# Side-chain changes in a nanobody against a bacterial DNA-binding protein

The target is a bacterial DNA-binding protein, or possibly one domain of it: MADDHAEIEKTFNEAVNMAPAELEKFLDTDDSKRVGWKGEDGDGKGESVGHASGRRIVEIKRTKKADRSDDDYKHMKKVVSYVHRHLAQGGPAKDVEHSDWRYSLMNWGHDPLK

The starting nanobody, numbered sequentially along its chain, is: EVQLLESGGGEVQPGGSLRLSCAASGFTSSSSVMSWYRQAPGKQREWVSHIYPLDITDYAESVKGRFTISRDNAKNTLYLQMSSLRAEDTAVYYCARLDVSRSSSGRVWGQGTLVTVKP

All structures and effects on binding described here are computed predictions, not measurements.

## CDR2 and CDR3 around the target's His84 helix

Step 1. With L98F, the binder likely ranks below the parent sequence, the best design so far. Binder Leu98, in CDR3, rests against target Leu87 and Ala88. The phenylalanine variant cannot be placed reliably on the target, which suggests that a rigid ring fits this small nonpolar patch poorly.

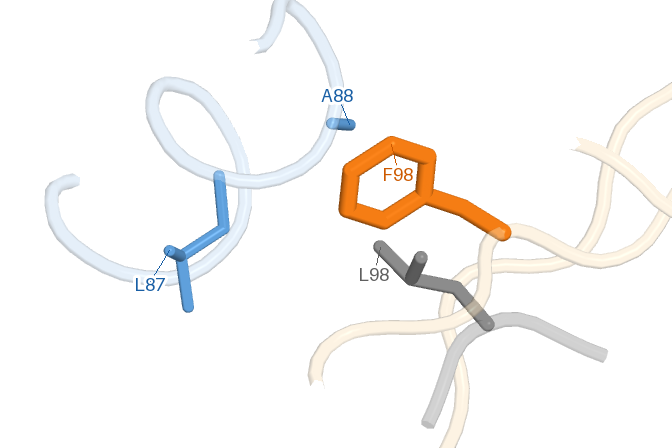
L98F beside target Leu87 and Ala88, with the old side chain gray, the new one orange and target residues blue. These views use one predicted model apiece and draw its polar contacts as dashes; a bond that most other predictions lack is treated as absent in the text.

Step 2. The predicted affinity with Y52K declines from that of the parent sequence. In CDR2, binder Tyr52 lies against target His84 and Arg85, whereas lysine yields no dependable model of the complex. Losing the ring and bringing a positive charge near Arg85 may both contribute.

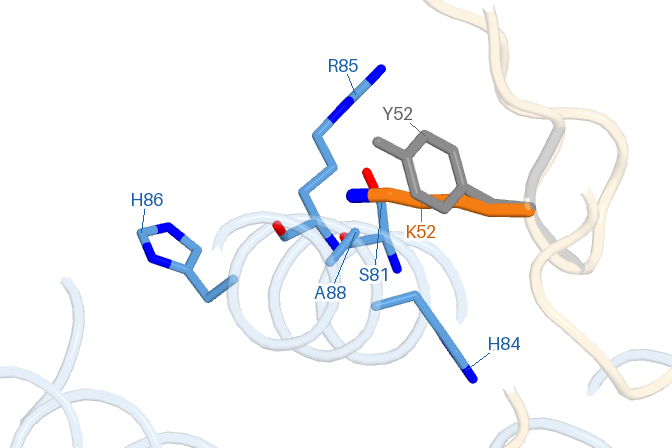
Y52K laid onto the parent's pose, with target Ser81, His84, Arg85, His86 and Ala88.

Step 3. L98D is expected to make the nanobody bind worse. The leucine's contacts with target Leu87 and Ala88 give way to an uncertain binding mode. Burying a carboxylate is costly, and together with the phenylalanine result this implies that position 98 needs both nonpolar character and a suitable shape.

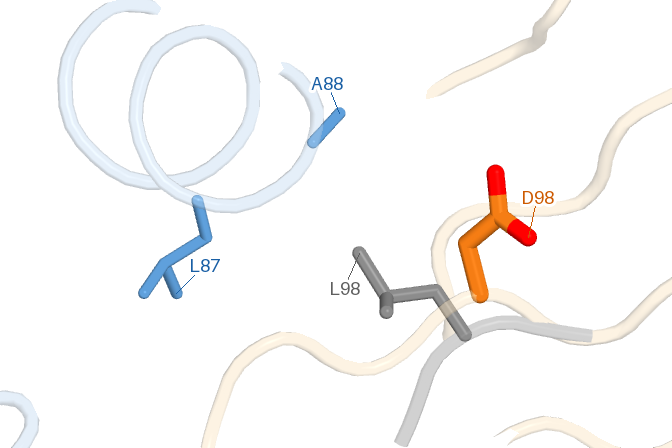
L98D laid onto the parent's pose, near target Leu87 and Ala88.

Step 4. Should the binder carry S101T, its affinity is predicted to hold about steady. Binder Ser101, in CDR3, has no consistent partner, and threonine only grazes target Lys114. The extra methyl group apparently adds little, and the parent sequence keeps serine.

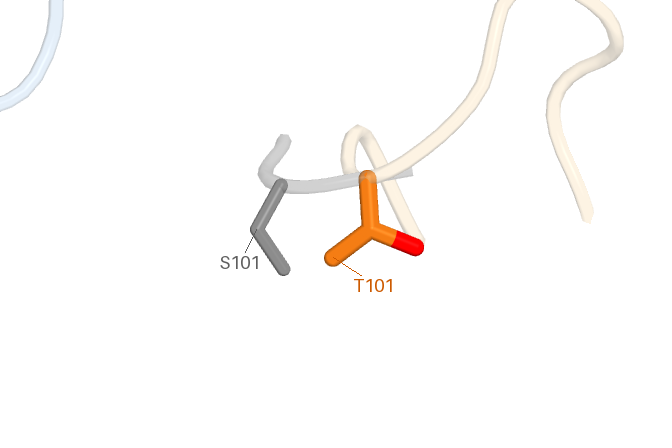
S101T, with no target residue close enough to be drawn.

Step 5. Introduced into this binder, Y52T+P53A is a predicted setback for binding. In the parent, Tyr52 meets target His84 and Arg85, while Pro53 meets target Thr11 and His84. The variant has no trustworthy placement. Both changes remove packing surface and alanine also loosens the backbone, but their effects cannot be separated.

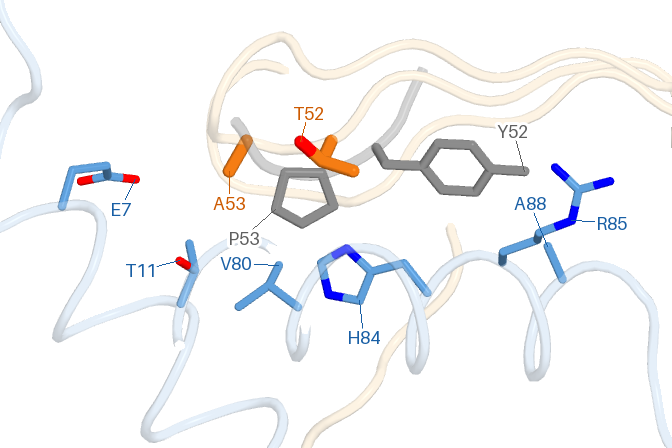
Y52T+P53A with target Glu7, Thr11, Val80, His84, Arg85 and Ala88.

Step 6. With D58Y, the nanobody likely ranks below the parent sequence as a binder. Its Asp58, in CDR2, forms a salt bridge with target Arg85, and with tyrosine the docking becomes uncertain. Either the lost charge or the added bulk could be responsible, and this step alone cannot distinguish them.

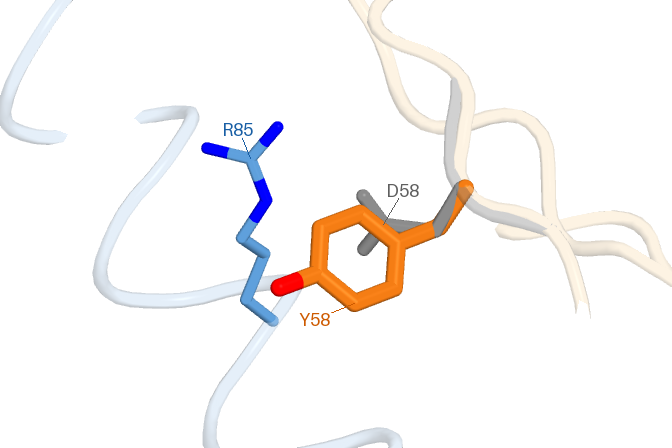
D58Y laid onto the parent's pose, beside target Arg85.

## CDR1 and CDR2 across the target's helices

Step 7. Computed affinity with S31G shows no real departure from the parent sequence. Binder Ser31, in CDR1, only brushes target Lys10 and Glu14, and glycine keeps no lasting contact. Such a light touch seems to contribute little in this design. The change is not carried forward.

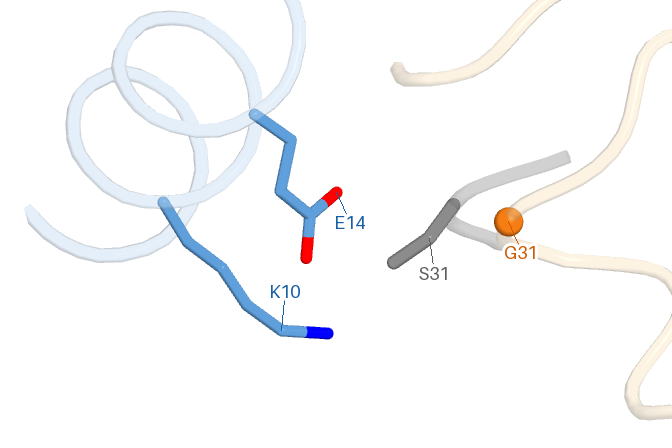
S31G near target Lys10 and Glu14.

Step 8. H50F is predicted to make the nanobody bind worse. Binder His50, in CDR2, sits against target Ala88, but the phenylalanine variant finds no convincing orientation. The smaller, polar histidine ring may suit this space better, although the contacts do not establish why.

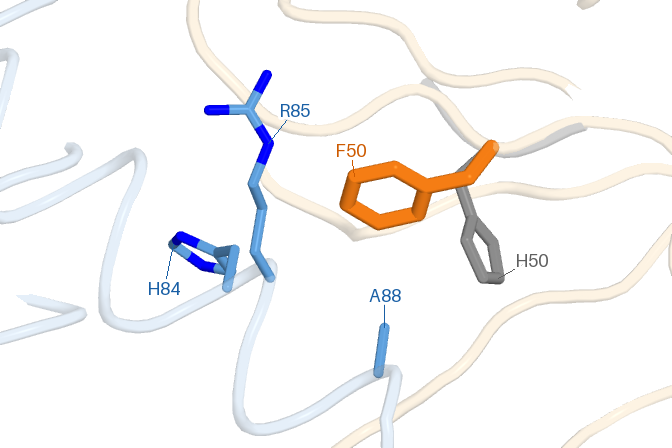
H50F laid onto the parent's pose, with target His84, Arg85 and Ala88.

Step 9. Should the binder carry P53F+I56T, its affinity is expected to rise. Where binder Pro53 touches target Thr11 and His84, Phe53 reaches target Glu7, Ile8, Thr11 and Val80. Further along CDR2, Ile56 leans on target Ser81, whereas Thr56 only skims target Arg85. Binder Leu54 also loses its contact with target Glu7.

The ring might fill space between the helices, or the smaller, more polar threonine might suit its surroundings better. Neither change can take the credit alone, and both enter the parent sequence.

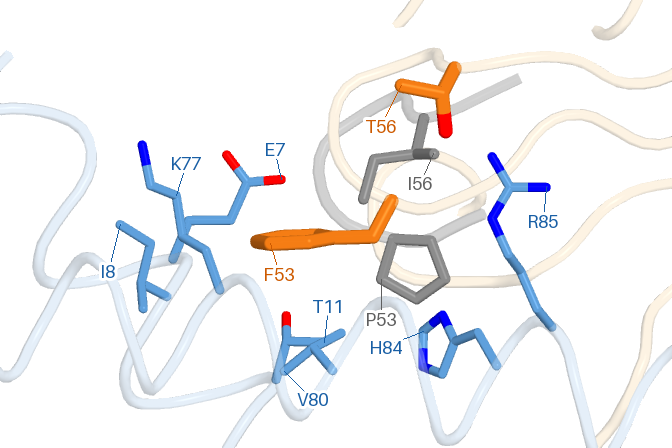
P53F+I56T with target Glu7, Ile8, Thr11, Lys77, Val80, His84 and Arg85.

## CDR3 at target Leu87 and the nearby loops

Step 10. Introduced into this binder, R107Q is a setback for modelled binding. Binder Arg107 donates a hydrogen bond to the backbone of target Ala88, while glutamine makes no persistent contact. Binder Tyr52 also loses its packing against target His84. Carbonyls near the end of a helix are good partners for arginine, and glutamine may be too short to reach this one.

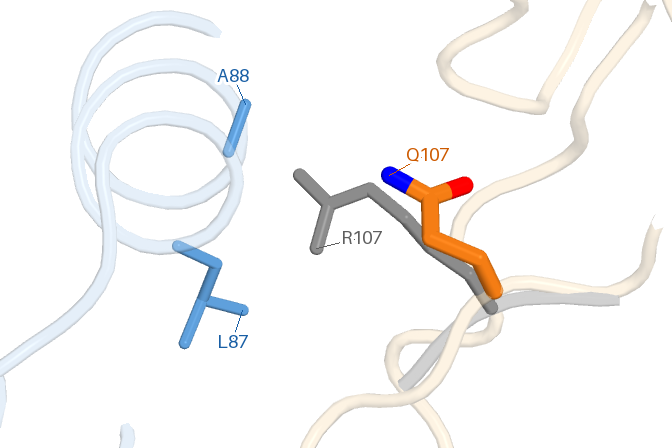
R107Q near target Leu87 and Ala88.

Step 11. With S103Y, the binder likely ranks above the parent sequence. Binder Ser103 touches target Pro112 and hydrogen-bonds to its backbone. Tyrosine gives up that bond but spreads across target Leu87, Trp101 and Pro112, a nonpolar surface well suited to an aromatic ring. This packing seems to outweigh the contacts lost between binder Leu54 and target Lys77 and between binder Leu98 and target Ala88. Tyr103 is carried forward.

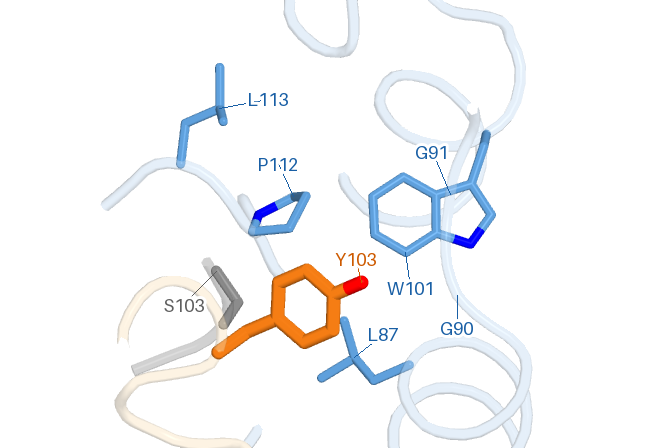
S103Y with target Leu87, Gly90, Gly91, Trp101, Pro112 and Leu113.

Step 12. Predicted affinity with V100L declines sharply from the parent sequence. Binder Val100 nestles against target His84 and Leu87, but leucine keeps only His84, and binder Tyr103 loses target Leu87 and Trp101.

Binder Leu54 and Leu98 regain target Lys77 and Ala88, respectively, and binder Ser105 gains a hydrogen bond to the backbone of target Leu87, yet these do not compensate. The longer side chain probably disturbs the seating of CDR3, showing how a conservative change can affect its neighbors.

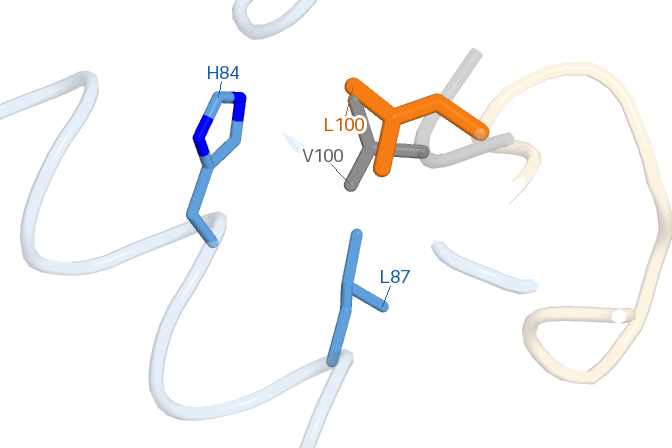
V100L beside target His84 and Leu87.

Step 13. Y103G is expected to make the nanobody bind worse. The tyrosine covers target Leu87, Trp101 and Pro112, whereas glycine makes only glancing contact with target Leu87, His110 and Pro112. Binder Leu54 recovers target Lys77, apparently to little benefit. Like the comparison with serine, this points to the value of the ring, and Tyr103 stays.

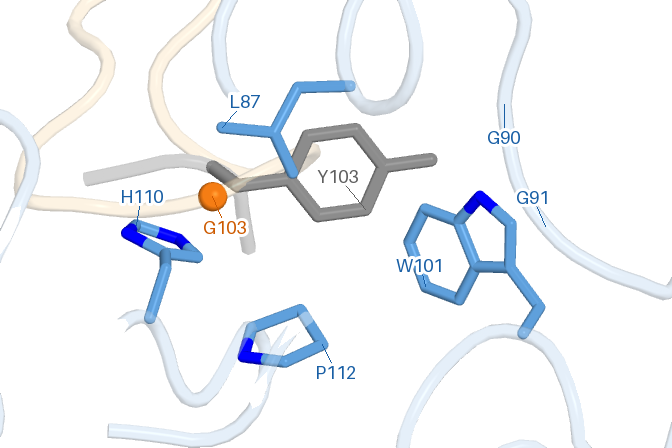
Y103G with target Leu87, Gly90, Gly91, Trp101, His110 and Pro112.

## CDR2 along target Val80 to Arg85

Step 14. Should the binder carry Y52W, its affinity is predicted to fall steeply. Tyrosine lies on target His84 and Arg85, while tryptophan meets target Thr11, Val80 and His84, and the binder shifts. Binder His50 loses target Ala88, Phe53 loses target Val80, and Leu54 picks up target Asp4. The hydrogen bond from binder Arg107 moves from the backbone of target Ala88 to that of Leu87.

Aromatic character alone thus appears insufficient. Considered with the lysine and threonine variants, the result suggests a site fitted to the size and shape of tyrosine.

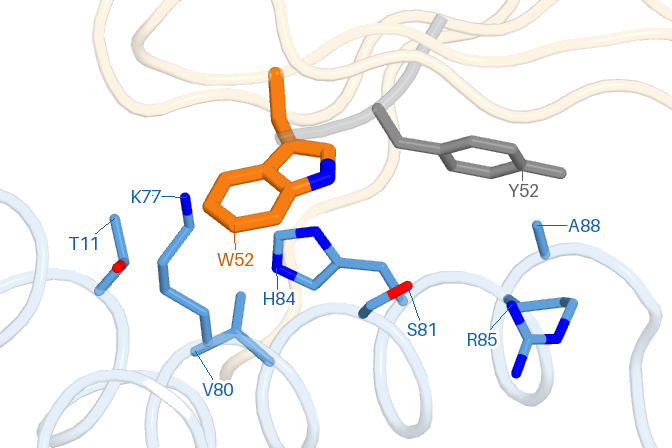
Y52W with target Thr11, Lys77, Val80, Ser81, His84, Arg85 and Ala88.

Step 15. Introduced into this binder, D58W is a large predicted setback for binding. The salt bridge to target Arg85 is removed, and no reliable arrangement of the complex emerges. As with tyrosine at this position, a bulky ring replaces a small charged group, so size and charge remain confounded.

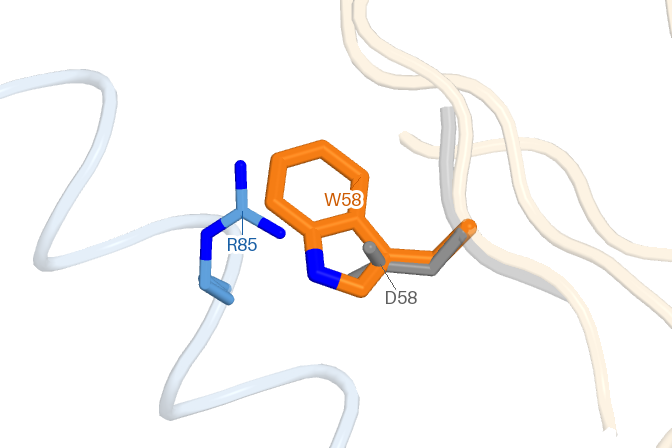
D58W laid onto the parent's pose, beside target Arg85.

Step 16. With D58Q, the binder likely ranks alongside the parent sequence. Glutamine replaces the salt bridge with a faint contact to target Arg85, and binder Ser30 gains a hydrogen bond to target Thr11. The charge therefore seems dispensable, though the new bond may offset its loss. Bulk becomes the likelier explanation for the tyrosine and tryptophan results. The parent sequence retains Asp58.

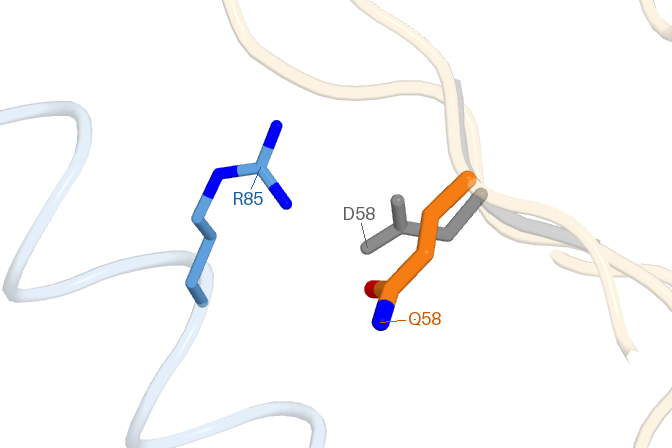
D58Q beside target Arg85.

## CDR2 and CDR3 at the target's N-terminal helix

Step 17. Computed affinity with F53P improves over the parent sequence. Binder Phe53 lies against target Ile8, Thr11 and Val80, while proline settles on target His84. Binder Leu54 gains target Glu7 and Thr11, and the backbone of binder Ser31 hydrogen-bonds to target Glu14, although binder Val33 loses target His84.

The compact proline may let its neighbors approach the helix, and it is carried forward. This return to the starting residue hints that I56T supplies the gain in step 9, but Tyr103 has arrived in between, so the inference is uncertain.

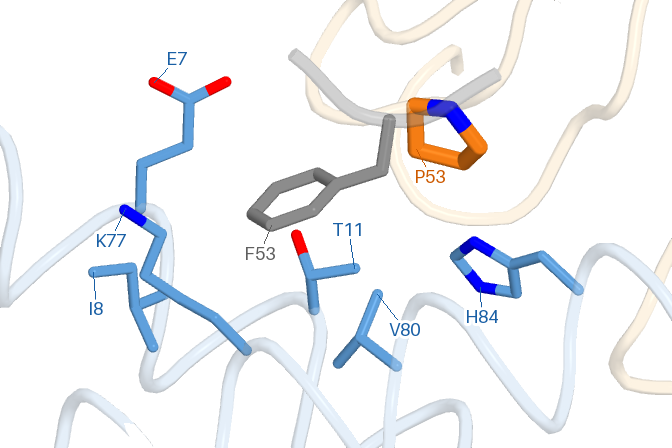
F53P with target Glu7, Ile8, Thr11, Lys77, Val80 and His84.

Step 18. S101N is predicted to make the nanobody bind better. Binder Ser101 scarcely reaches target Lys114, whereas asparagine forms a hydrogen bond to the backbone of target Glu14. Its amide extends further than the hydroxyl of serine or threonine, which could explain why S101T makes no evident difference. Asn101 is kept.

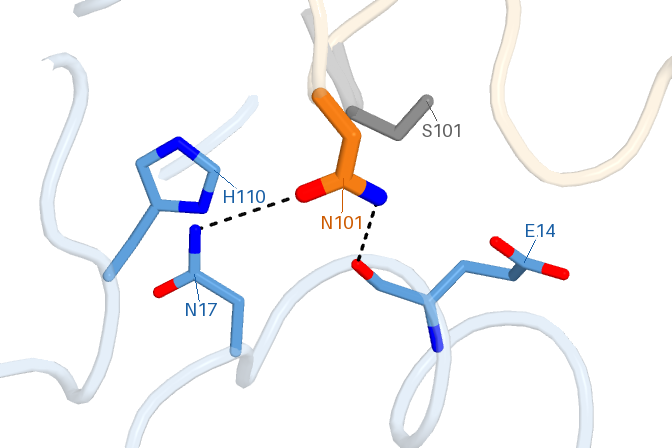
S101N with target Glu14, Asn17 and His110.

## The interface as a whole

The best design of the series carries I56T+S101N+S103Y. It has a confidently modelled interface and ranks far above the start in predicted binding.

Its sequence is: EVQLLESGGGEVQPGGSLRLSCAASGFTSSSSVMSWYRQAPGKQREWVSHIYPLDTTDYAESVKGRFTISRDNAKNTLYLQMSSLRAEDTAVYYCARLDVNRYSSGRVWGQGTLVTVKP

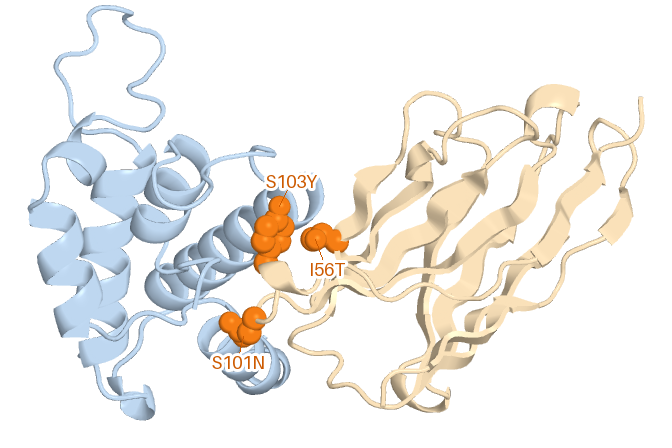
The whole final complex, with the target pale blue, the binder pale orange and the side chains that differ from the start as orange spheres.

The predictions favor a binder that fits closely around target His84, Arg85, Leu87 and Ala88. In CDR2, this means histidine at 50 against target Ala88 and tyrosine at 52 against target His84 and Arg85. Proline at 53 is preferred when threonine occupies 56, with binder Leu54 bridging the target's helices. Position 58 accepts a modest polar side chain, aspartate or glutamine, beside target Arg85.

In CDR3, they favor aliphatic residues of particular sizes against target Leu87: leucine at 98 and valine at 100. Tyrosine at 103 covers target Leu87, Gly90, Trp101 and Pro112 and, in the final model, hydrogen-bonds to the backbone of target Gly91. Asparagine at 101 and arginine at 107 supply donors long enough to reach the target backbone at Glu14 and Ala88.

The changes to avoid, by these predictions, are added bulk at binder positions 50, 52, 58, 98 and 100, lysine at 52, aspartate at 98, and the removal of the ring at 103 or the arginine at 107.